Minibinder mutations against a UspA domain-containing protein

The target was a UspA domain-containing protein from a Chitinophagaceae bacterium.

Target sequence: MHPDSSSASELSIPVYRKVAIGLDFGTNDHKLLGAAIGQARADTEFILIHIVESPSAIIHGHETADAETEKDRARLNEYVEQMQKRGFRAKAVLGFKNSATEIIRIVKEEDADLLVLGTHGHTGFRDFFYGTTINTVRHELSIPVLVINV

Starting binder sequence: MLEMTLFVLGLEVIIDQENNRLRVYDEDGEELVDREGGPVVYVFQDEDVITFYLKNGKPFKLRLERR

Backbone model:
């Protein structure tokens, strides 16, 4: 006699195909990565997103802007490598200037079906969210948005 | 453990893994769900249905049918 009843419900669990993650290179990025992995399966692809701060137009203008973009690209690629070492497909996508607009654009262009974002210090479920970026993104996108309270 | 908030279908879903608590609020702040159970191990949204997969129990489904 074959024991099989508990396996049936797990065999029917659907999966997210593409999970987008917004990373700000802060101390909580690894919590966001861990939470995204928890919502993934082996064939899930990760889209790691970072929005480059507006290039400075000050005395270090053009050179500073180029160096900052390359530094951010290298940082983001380090996360991609970490995900790949864990057996996940992953790629890096940079956005520029406006965080909400660029996150929305990238999520739509990549056809992601889950977006993971983080937040900084809040209390209560209604007051957890103060960033205009998260509020704009969750209203403009039709996919689920998972916010990690850090 | 982390507290997570899922925004989906106009709902606000609070997942408290430490206390094995799941709460769901609509756009007006009305509490639709407040339950205990085994930990939520996975959450998936498909069309109008949100399925909460529990470590120790049958999946729990919430269907949004009205406006």
């Amino acid at each position: 006699m074959h024991p099989d009843s508990s396996s049936a419900s797990e065999l029917s669990i659907p999966v997210y195909r593409k999970v987008a993650i917004g990373l700000d290179f802060g101390t909580n990025d690894h919590k966001l990565l861990g939470a995204a992995i928890g919502q993934a399966r082996a064939d899930t692809e990760f889209i790691l997103i970072h929005i480059v701060e507006s290039p400075s137009a000050i005395i270090h203008g053009h050179e500073t802007a180029d160096a900052e973009t390359e530094k951010d690209r290298a940082r983001l690629n380090e996360y991609v490598e970490q995900m790949q070492k864990r057996g996940f497909r992953a790629k890096a996508v940079l956005g520029f200037k406006n965080s909400a607009t660029e996150i929305i654009r990238i999520v739509k262009e990549e056809d992601a079906d889950l977006l993971v974002l983080g937040t900084h210090g809040h209390t209560g479920f209604r007051d957890f969210f103060y960033g205009t970026t998260i509020n704009t993104v969750r209203h403009e996108l039709s996919i689920p948005v998972l916010v990690i309270n850090v | 453990m982390l507290e997570m908030t899922l925004f989906v279908l106009g709902l606000e879903v609070i997942i408290d893994q430490e206390n094995n608590r799941l709460r769901v609020y609509d756009e007006d702040g009305e509490e639709l769900v407040d339950r205990e159970g085994g930990p939520v191990v996975y959450v998936f949204q498909d069309e109008d249905v949100i399925t909460f997969y529990l470590k120790n129990g049958k999946p729990f489904k919430l269907r949004l049918e009205r406006r």

All structures and effects on binding described here came from computation, and none was measured.

Step 1 was Y42L, in the binder's fifth strand. Y42 lay against target I13, Y16, Q39 and R41 and hydrogen-bonded to the backbone of P14 and Y16. Predicted binding was reduced, and the starting design remained the baseline. The variant could not be placed on the target with confidence. Leucine has neither the broad ring nor the hydroxyl of tyrosine, so it probably could not supply the same mix of packing and hydrogen bonding.

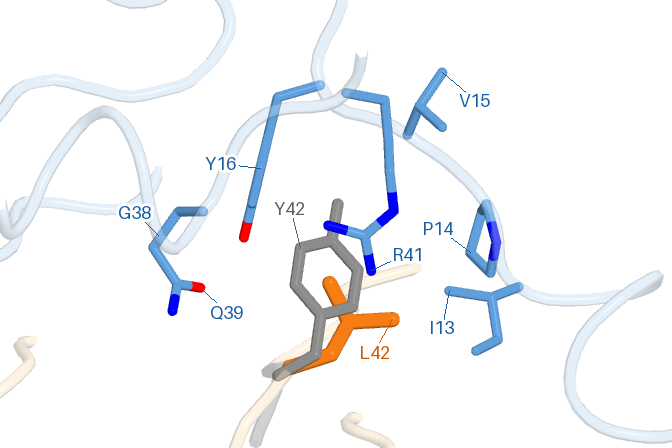
Y42L laid onto the earlier pose, with the old side chain gray, the new one orange, and target I13, P14, V15, Y16, G38, Q39 and R41 blue. In every panel, a dashed line is a polar contact in that particular model; the text goes by what most predictions agree on, which may be fewer bonds.

Step 2, Y25D, replaced a third-strand tyrosine that had no lasting contact with the target. The design ranked about the same and was not kept. D25 made no lasting contact either, although the binder shifted and its Y42 lost the packing with target I13 and Q39 and the hydrogen bond to P14. The contacts did not explain why those losses were tolerated.

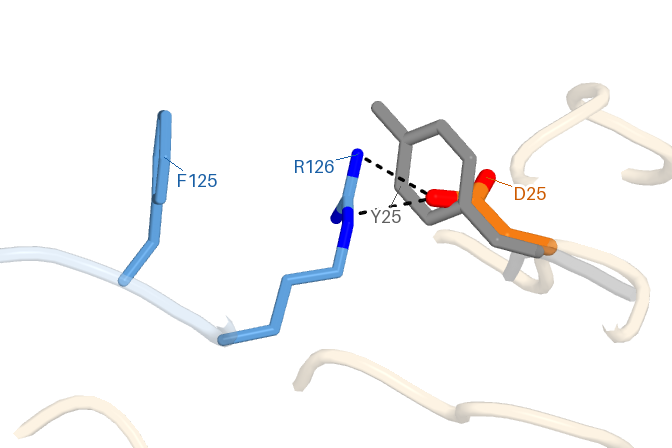
Y25D with target F125 and R126.

Step 3 introduced E12F in the second strand, where the glutamate had no consistent partner on the target. The modelled interface deteriorated, and E12 stayed. No reliable pose emerged. Trading a charge for a large hydrophobic ring may have been unfavorable in polar surroundings, but the baseline's contacts offered no explanation.

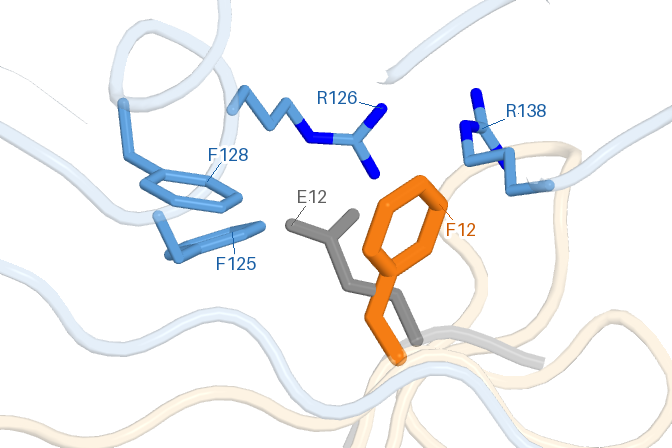
E12F laid onto the earlier pose, with target F125, R126, F128 and R138.

Step 4 was N19R, at a loop position that did not engage the target. Predicted binding improved, and this design became the baseline. R19 did not engage the target either. Elsewhere, binder M1 came to rest on target K31, while binder Q45 left target P144. The effect was presumably indirect, perhaps through the added positive charge or the shape of the loop.

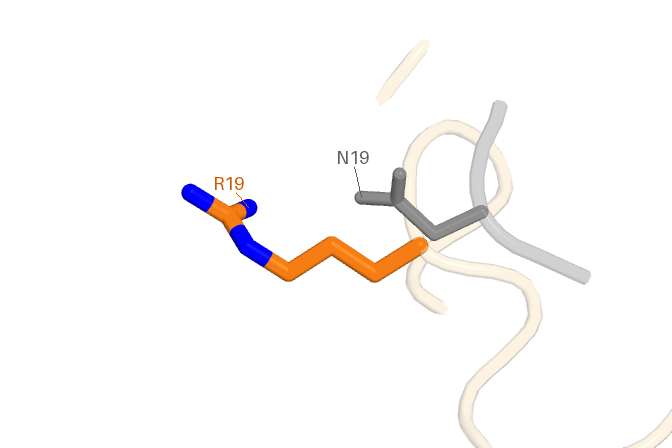
N19R, with no target residue near enough to be drawn.

Step 5 made the mutation F7L in the first strand. The F7 side chain sat against target R138 and V147, and its backbone paired with that of target V145. The variant ranked worse and was dropped. Its placement was uncertain. Leucine can make the same backbone bond, so the likelier loss was the flat ring, which can cover both a valine and the long side chain of an arginine.

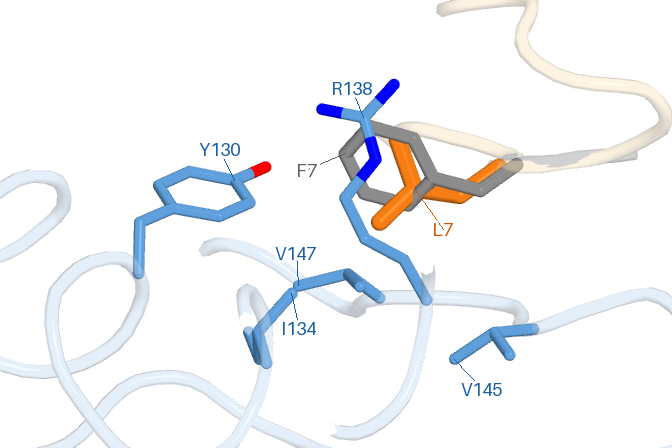
F7L with target Y130, I134, R138, V145 and V147.

Step 6 combined E3A and L6M, both in the first strand. E3 shared a backbone hydrogen bond with target N149, and L6 touched target P144 and L146. The pair was predicted to diminish binding and was discarded. No dependable complex was obtained. Alanine favors strands only weakly, and flexible methionine may have fitted less snugly than leucine, but the two effects could not be separated.

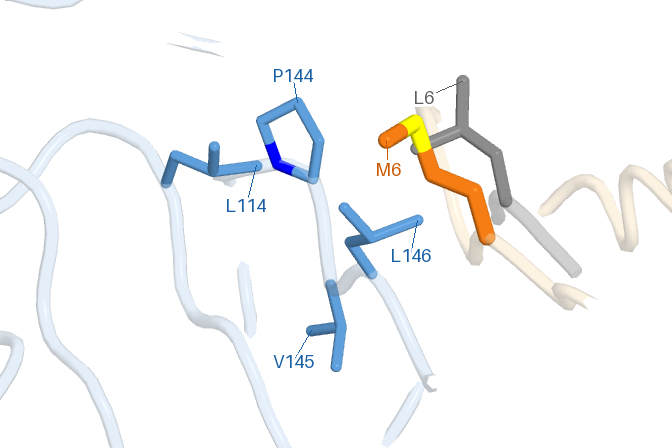
L6M with target L114, P144, V145 and L146.

Step 7 tested L6A alone, shortening the leucine that rested on target P144 and L146. Predicted binding was greatly reduced, so L6 was retained. The binder no longer had a well-defined position. A methyl group was probably too small to cover this hydrophobic patch, and the pairing between the binder and target strands may have depended on that cover.

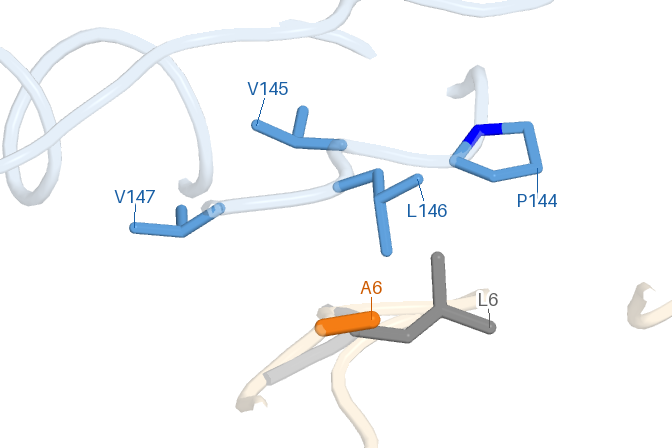
L6A laid onto the earlier pose, with target P144, V145, L146 and V147.

Step 8 was V8T, at a first-strand valine in contact with target P144. The modelled interface improved, and T8 joined R19 in the baseline. Threonine still touched P144, binder Q45 regained its contact with that proline, and binder M1 left target K31. Threonine has the branched shape of valine with a hydroxyl in place of one methyl, so it may have preserved the fit while better suiting a partly exposed site.

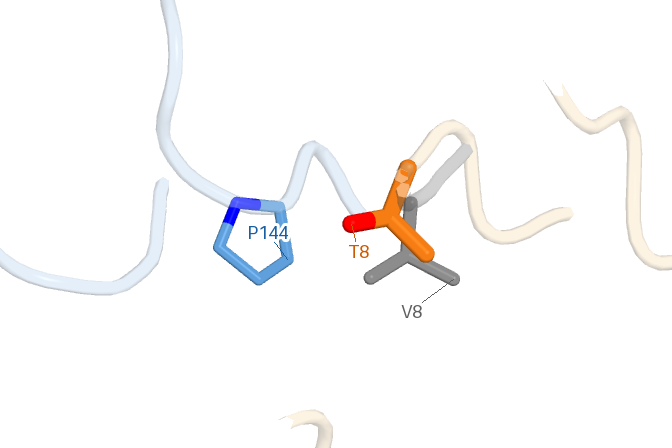
V8T with target P144.

Step 9 paired E3T with V43P. E3 lay against target N149 and hydrogen-bonded to it, while the backbone of V43, in the fifth strand, bonded to target Y16 and Q39. This design ranked far worse and was set aside. It gave no trustworthy pose. Proline lacks a backbone amide hydrogen and tends to distort strands, which made it a plausible cause, although neither mutation was tested alone.

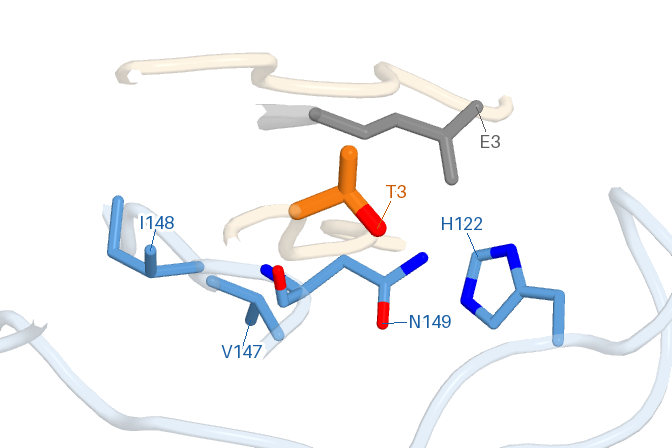
E3T laid onto the earlier pose, with target H122, V147, I148 and N149.

Step 10 brought together M4F and E12Q. M4, in the first strand, nestled against target L146 and I148, and in this baseline E12 touched and hydrogen-bonded to target Y130. The combination was predicted to be severely damaging and was not adopted. The complex was too uncertain for new contacts to be read. A rigid ring may have crowded the space that methionine filled, or the loss of the glutamate's charge may have mattered, or both.

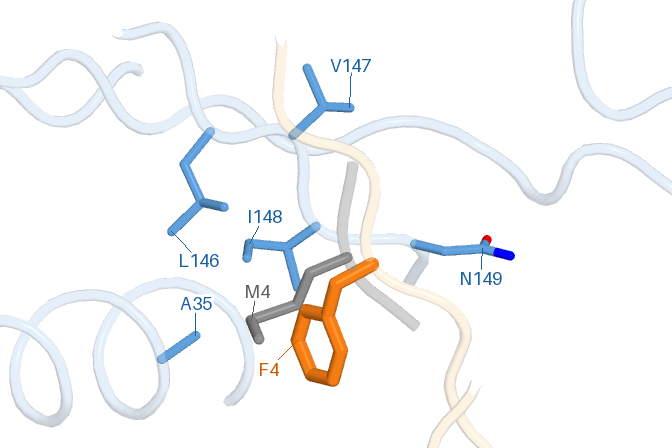
M4F laid onto the earlier pose, with target A35, L146, V147, I148 and N149.

Step 11 consisted of T8V and F44Y. T8 touched target P144, and F44, in the fifth strand, lay along target P14, V15 and Y16. Predicted binding was reduced, leaving the baseline as it was. V8 and Y44 kept those same partners, but binder Q45 again lost target P144. Because step 8 had isolated the advantage of threonine over valine, the reversal at position 8 was the likelier cause.

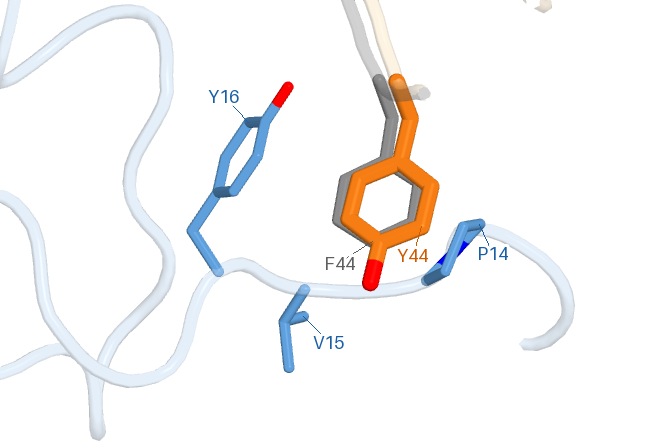
F44Y with target P14, V15 and Y16.

Step 12 combined G37V with F44Y. G37 sat in a loop with no regular target contact, and F44 covered target P14, V15 and Y16. Together they were predicted to boost binding, and both entered the baseline. V37 made no regular contact, Y44 covered the same stretch as before, and binder E3 gained a hydrogen bond to the backbone of target G124. Valine may have stiffened the loop, and tyrosine may have suited an exposed ring edge, but neither could be credited alone.

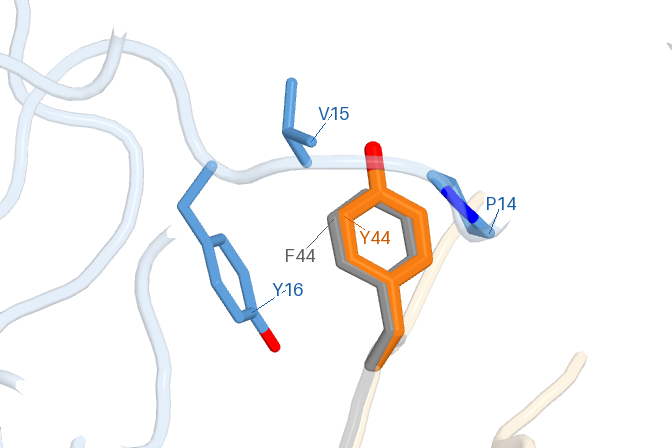
F44Y beside target P14, V15 and Y16.

Step 13 was E3I. The glutamate now hydrogen-bonded to the backbone of target G124, in addition to its main-chain pairing with target N149. Predicted binding was essentially unchanged, and E3 stayed. I3 preserved the pairing and settled against target G124 and F128. Hydrophobic contact apparently made up for the lost hydrogen bond without bringing any net gain.

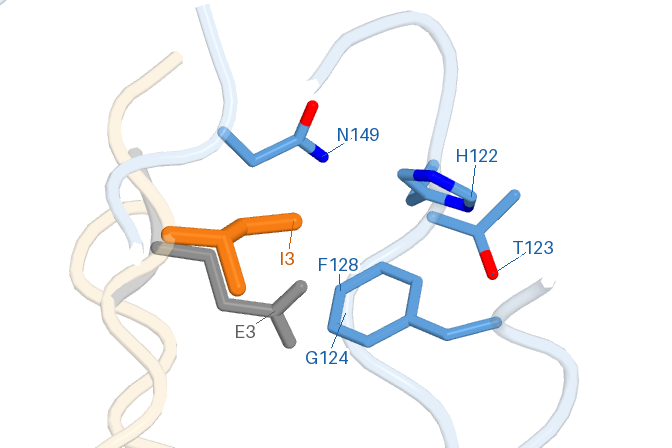
E3I with target H122, T123, G124, F128 and N149.

Step 14 introduced Q45A in the fifth strand. Q45 touched target P144 and used its backbone to hydrogen-bond to target Y16. The mutation was predicted to be tolerated, with no clear gain, and was not carried forward. A45 kept both interactions, though binder E3 lost its bond to target G124. The outer part of the glutamine side chain therefore seemed to contribute little.

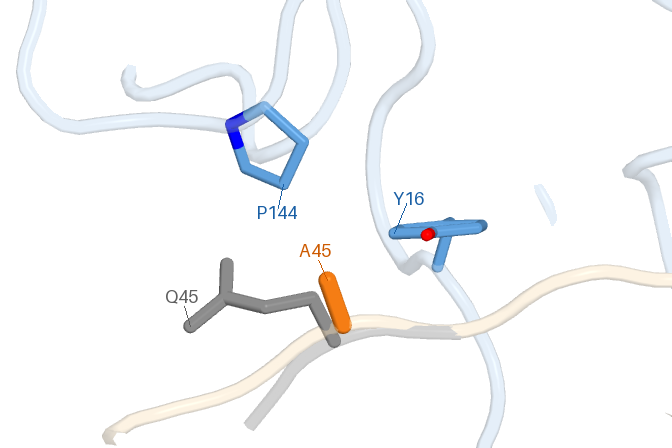
Q45A with target Y16 and P144.

Step 15, M1R, changed the binder's N-terminal residue, which in this baseline leaned on target I148. The variant ranked about level with the baseline, which was retained. R1 found no stable partner. The methionine's contacts had already varied between baselines, suggesting a mobile end that added little to the interface.

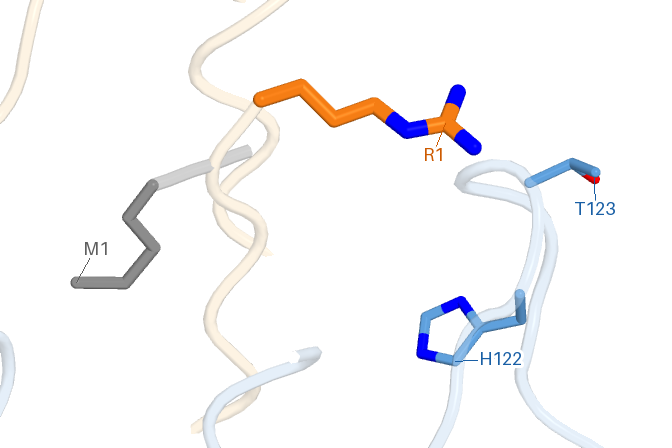
M1R, with the old binder laid onto the new pose and target H122 and T123 drawn.

Step 16 made the mutation R23Y in the third strand, where the arginine hydrogen-bonded to the backbone of target G124. The modelled interface neither improved nor deteriorated appreciably, and R23 remained. Y23 lay against target F125 instead, and binder E3 also lost its bond to G124. As in step 13, new packing on this target loop may have roughly offset the lost polar contacts.

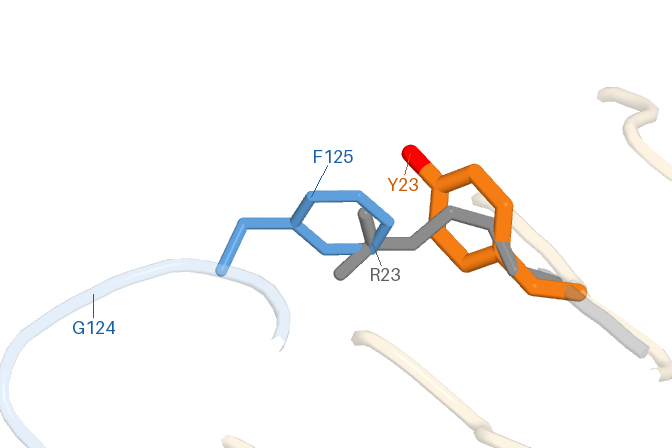
R23Y with target G124 and F125.

Step 17 paired L6W with E12D. L6 rested on target L146, while E12 formed a salt bridge with target R126 and a hydrogen bond with Y130. The design ranked worse and was rejected. W6 reached target Y16, Q39, L114, P144 and L146, and D12 formed salt bridges with R126 and R138 but lacked the bond to Y130. Binder F7 gained contact with target I134, and binder E3 lost its bond to G124. The wider contacts thus brought no benefit. Strain from the bulky indole or the lost hydrogen bonds may have outweighed them, but neither mutation was isolated.

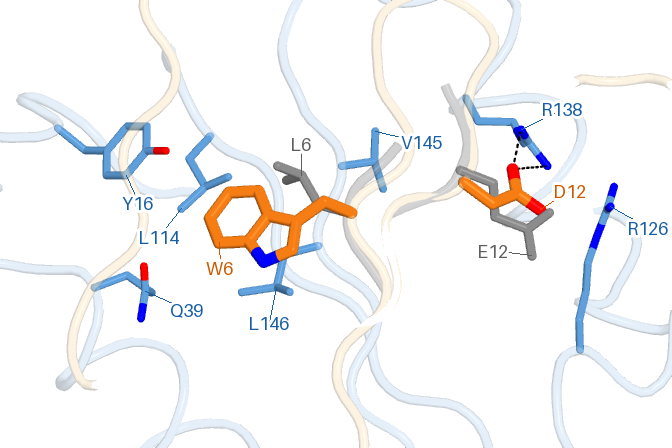
L6W and E12D with target Y16, Q39, L114, R126, R138, V145 and L146.

Step 18 combined Q45A with V49I. Q45 touched target P144 and bonded through its backbone to target Y16, whereas V49, in the sixth strand, had no persistent target contact. Predicted binding stayed about the same, and neither mutation was kept. A45 preserved both interactions, and I49 stayed out of the interface. Binder E3 lost its bond to target G124, and binder E12 and Y25 lost their salt bridge and packing, respectively, with target R126. These loop contacts appeared to be dispensable here.

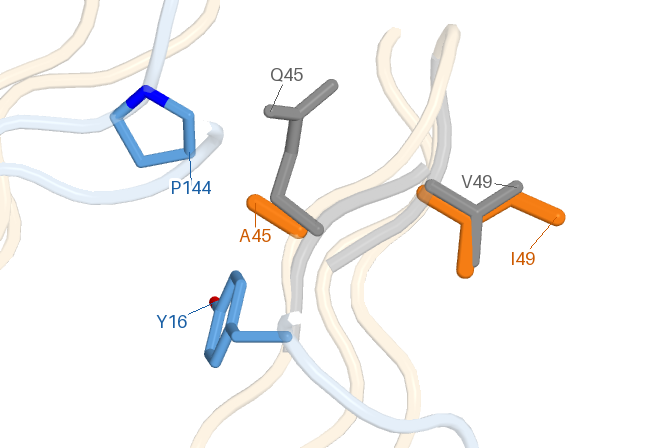
Q45A and V49I with target Y16 and P144.

Step 19 was M4K, at the methionine lying against target L146 and I148. The modelled interface deteriorated sharply, and M4 was retained. K4 touched only I148 and the binder shifted, losing the bond from its E3 to target G124 and the contact of its Y25 with target R126. Lysine is long and flexible like methionine, but its charged tip was probably costly to bury against these hydrophobic residues.

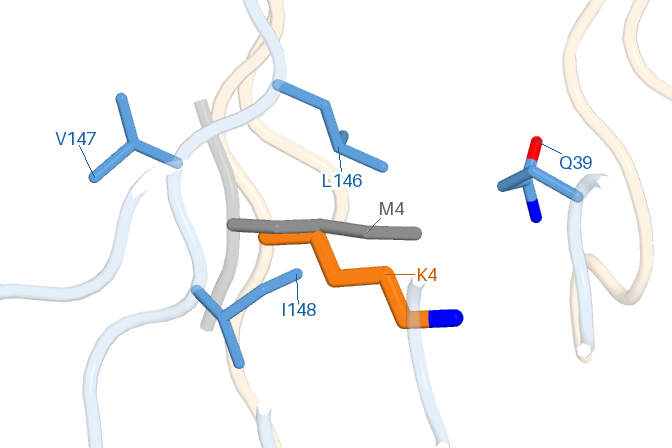
M4K with target Q39, L146, V147 and I148.

The best design was the baseline established in step 12, carrying V8T, N19R, G37V and F44Y. It ranked far better than the starting design, and its interface was predicted with confidence.

Final binder sequence: MLEMTLFTLGLEVIIDQERNRLRVYDEDGEELVDREVGPVVYVYQDEDVITFYLKNGKPFKLRLERR

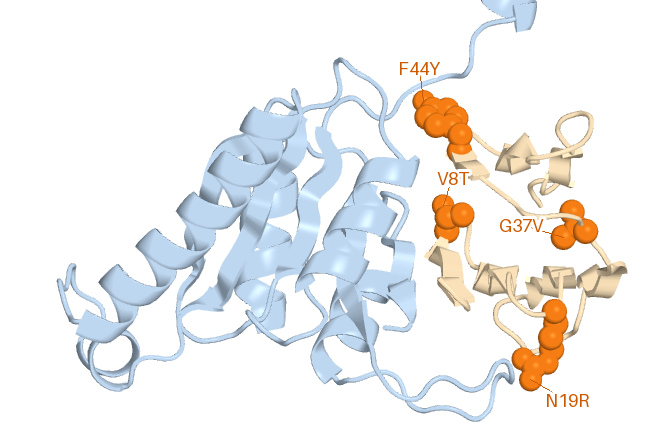
The whole final complex, with the target pale blue, the binder pale orange and the side chains that differ from the start as orange spheres.

Overall, the predictions favored a binder whose first strand paired with the target's C-terminal strand, through backbone bonds from binder positions 3, 5 and 7 to target N149, V147 and V145. Along that strand they favored methionine at 4 over target L146 and I148, leucine at 6 against L146, an aromatic ring at 7 against R138 and V147, and threonine rather than valine at 8 beside P144. A second patch, around target I13 to Y16, Q39 and R41, was served by tyrosine at binder position 42, an available backbone at 43 and an aromatic ring at 44. Glutamate was the best-supported choice at binder position 12, near target R126 and Y130. Away from the interface, binder R19 was predicted to be advantageous, as was V37 when it came with Y44.

The predictions argued against lysine at binder position 4, alanine at 6, leucine at 7 or 42, and phenylalanine at 12. Phenylalanine at 4, methionine or tryptophan at 6 and proline at 43 were also suspect, though each was seen only alongside another mutation. Binder positions 1, 3, 23, 25 and 45 each tolerated a very different side chain, and exchanging contacts along the target's G124 to F128 loop brought no predicted gain.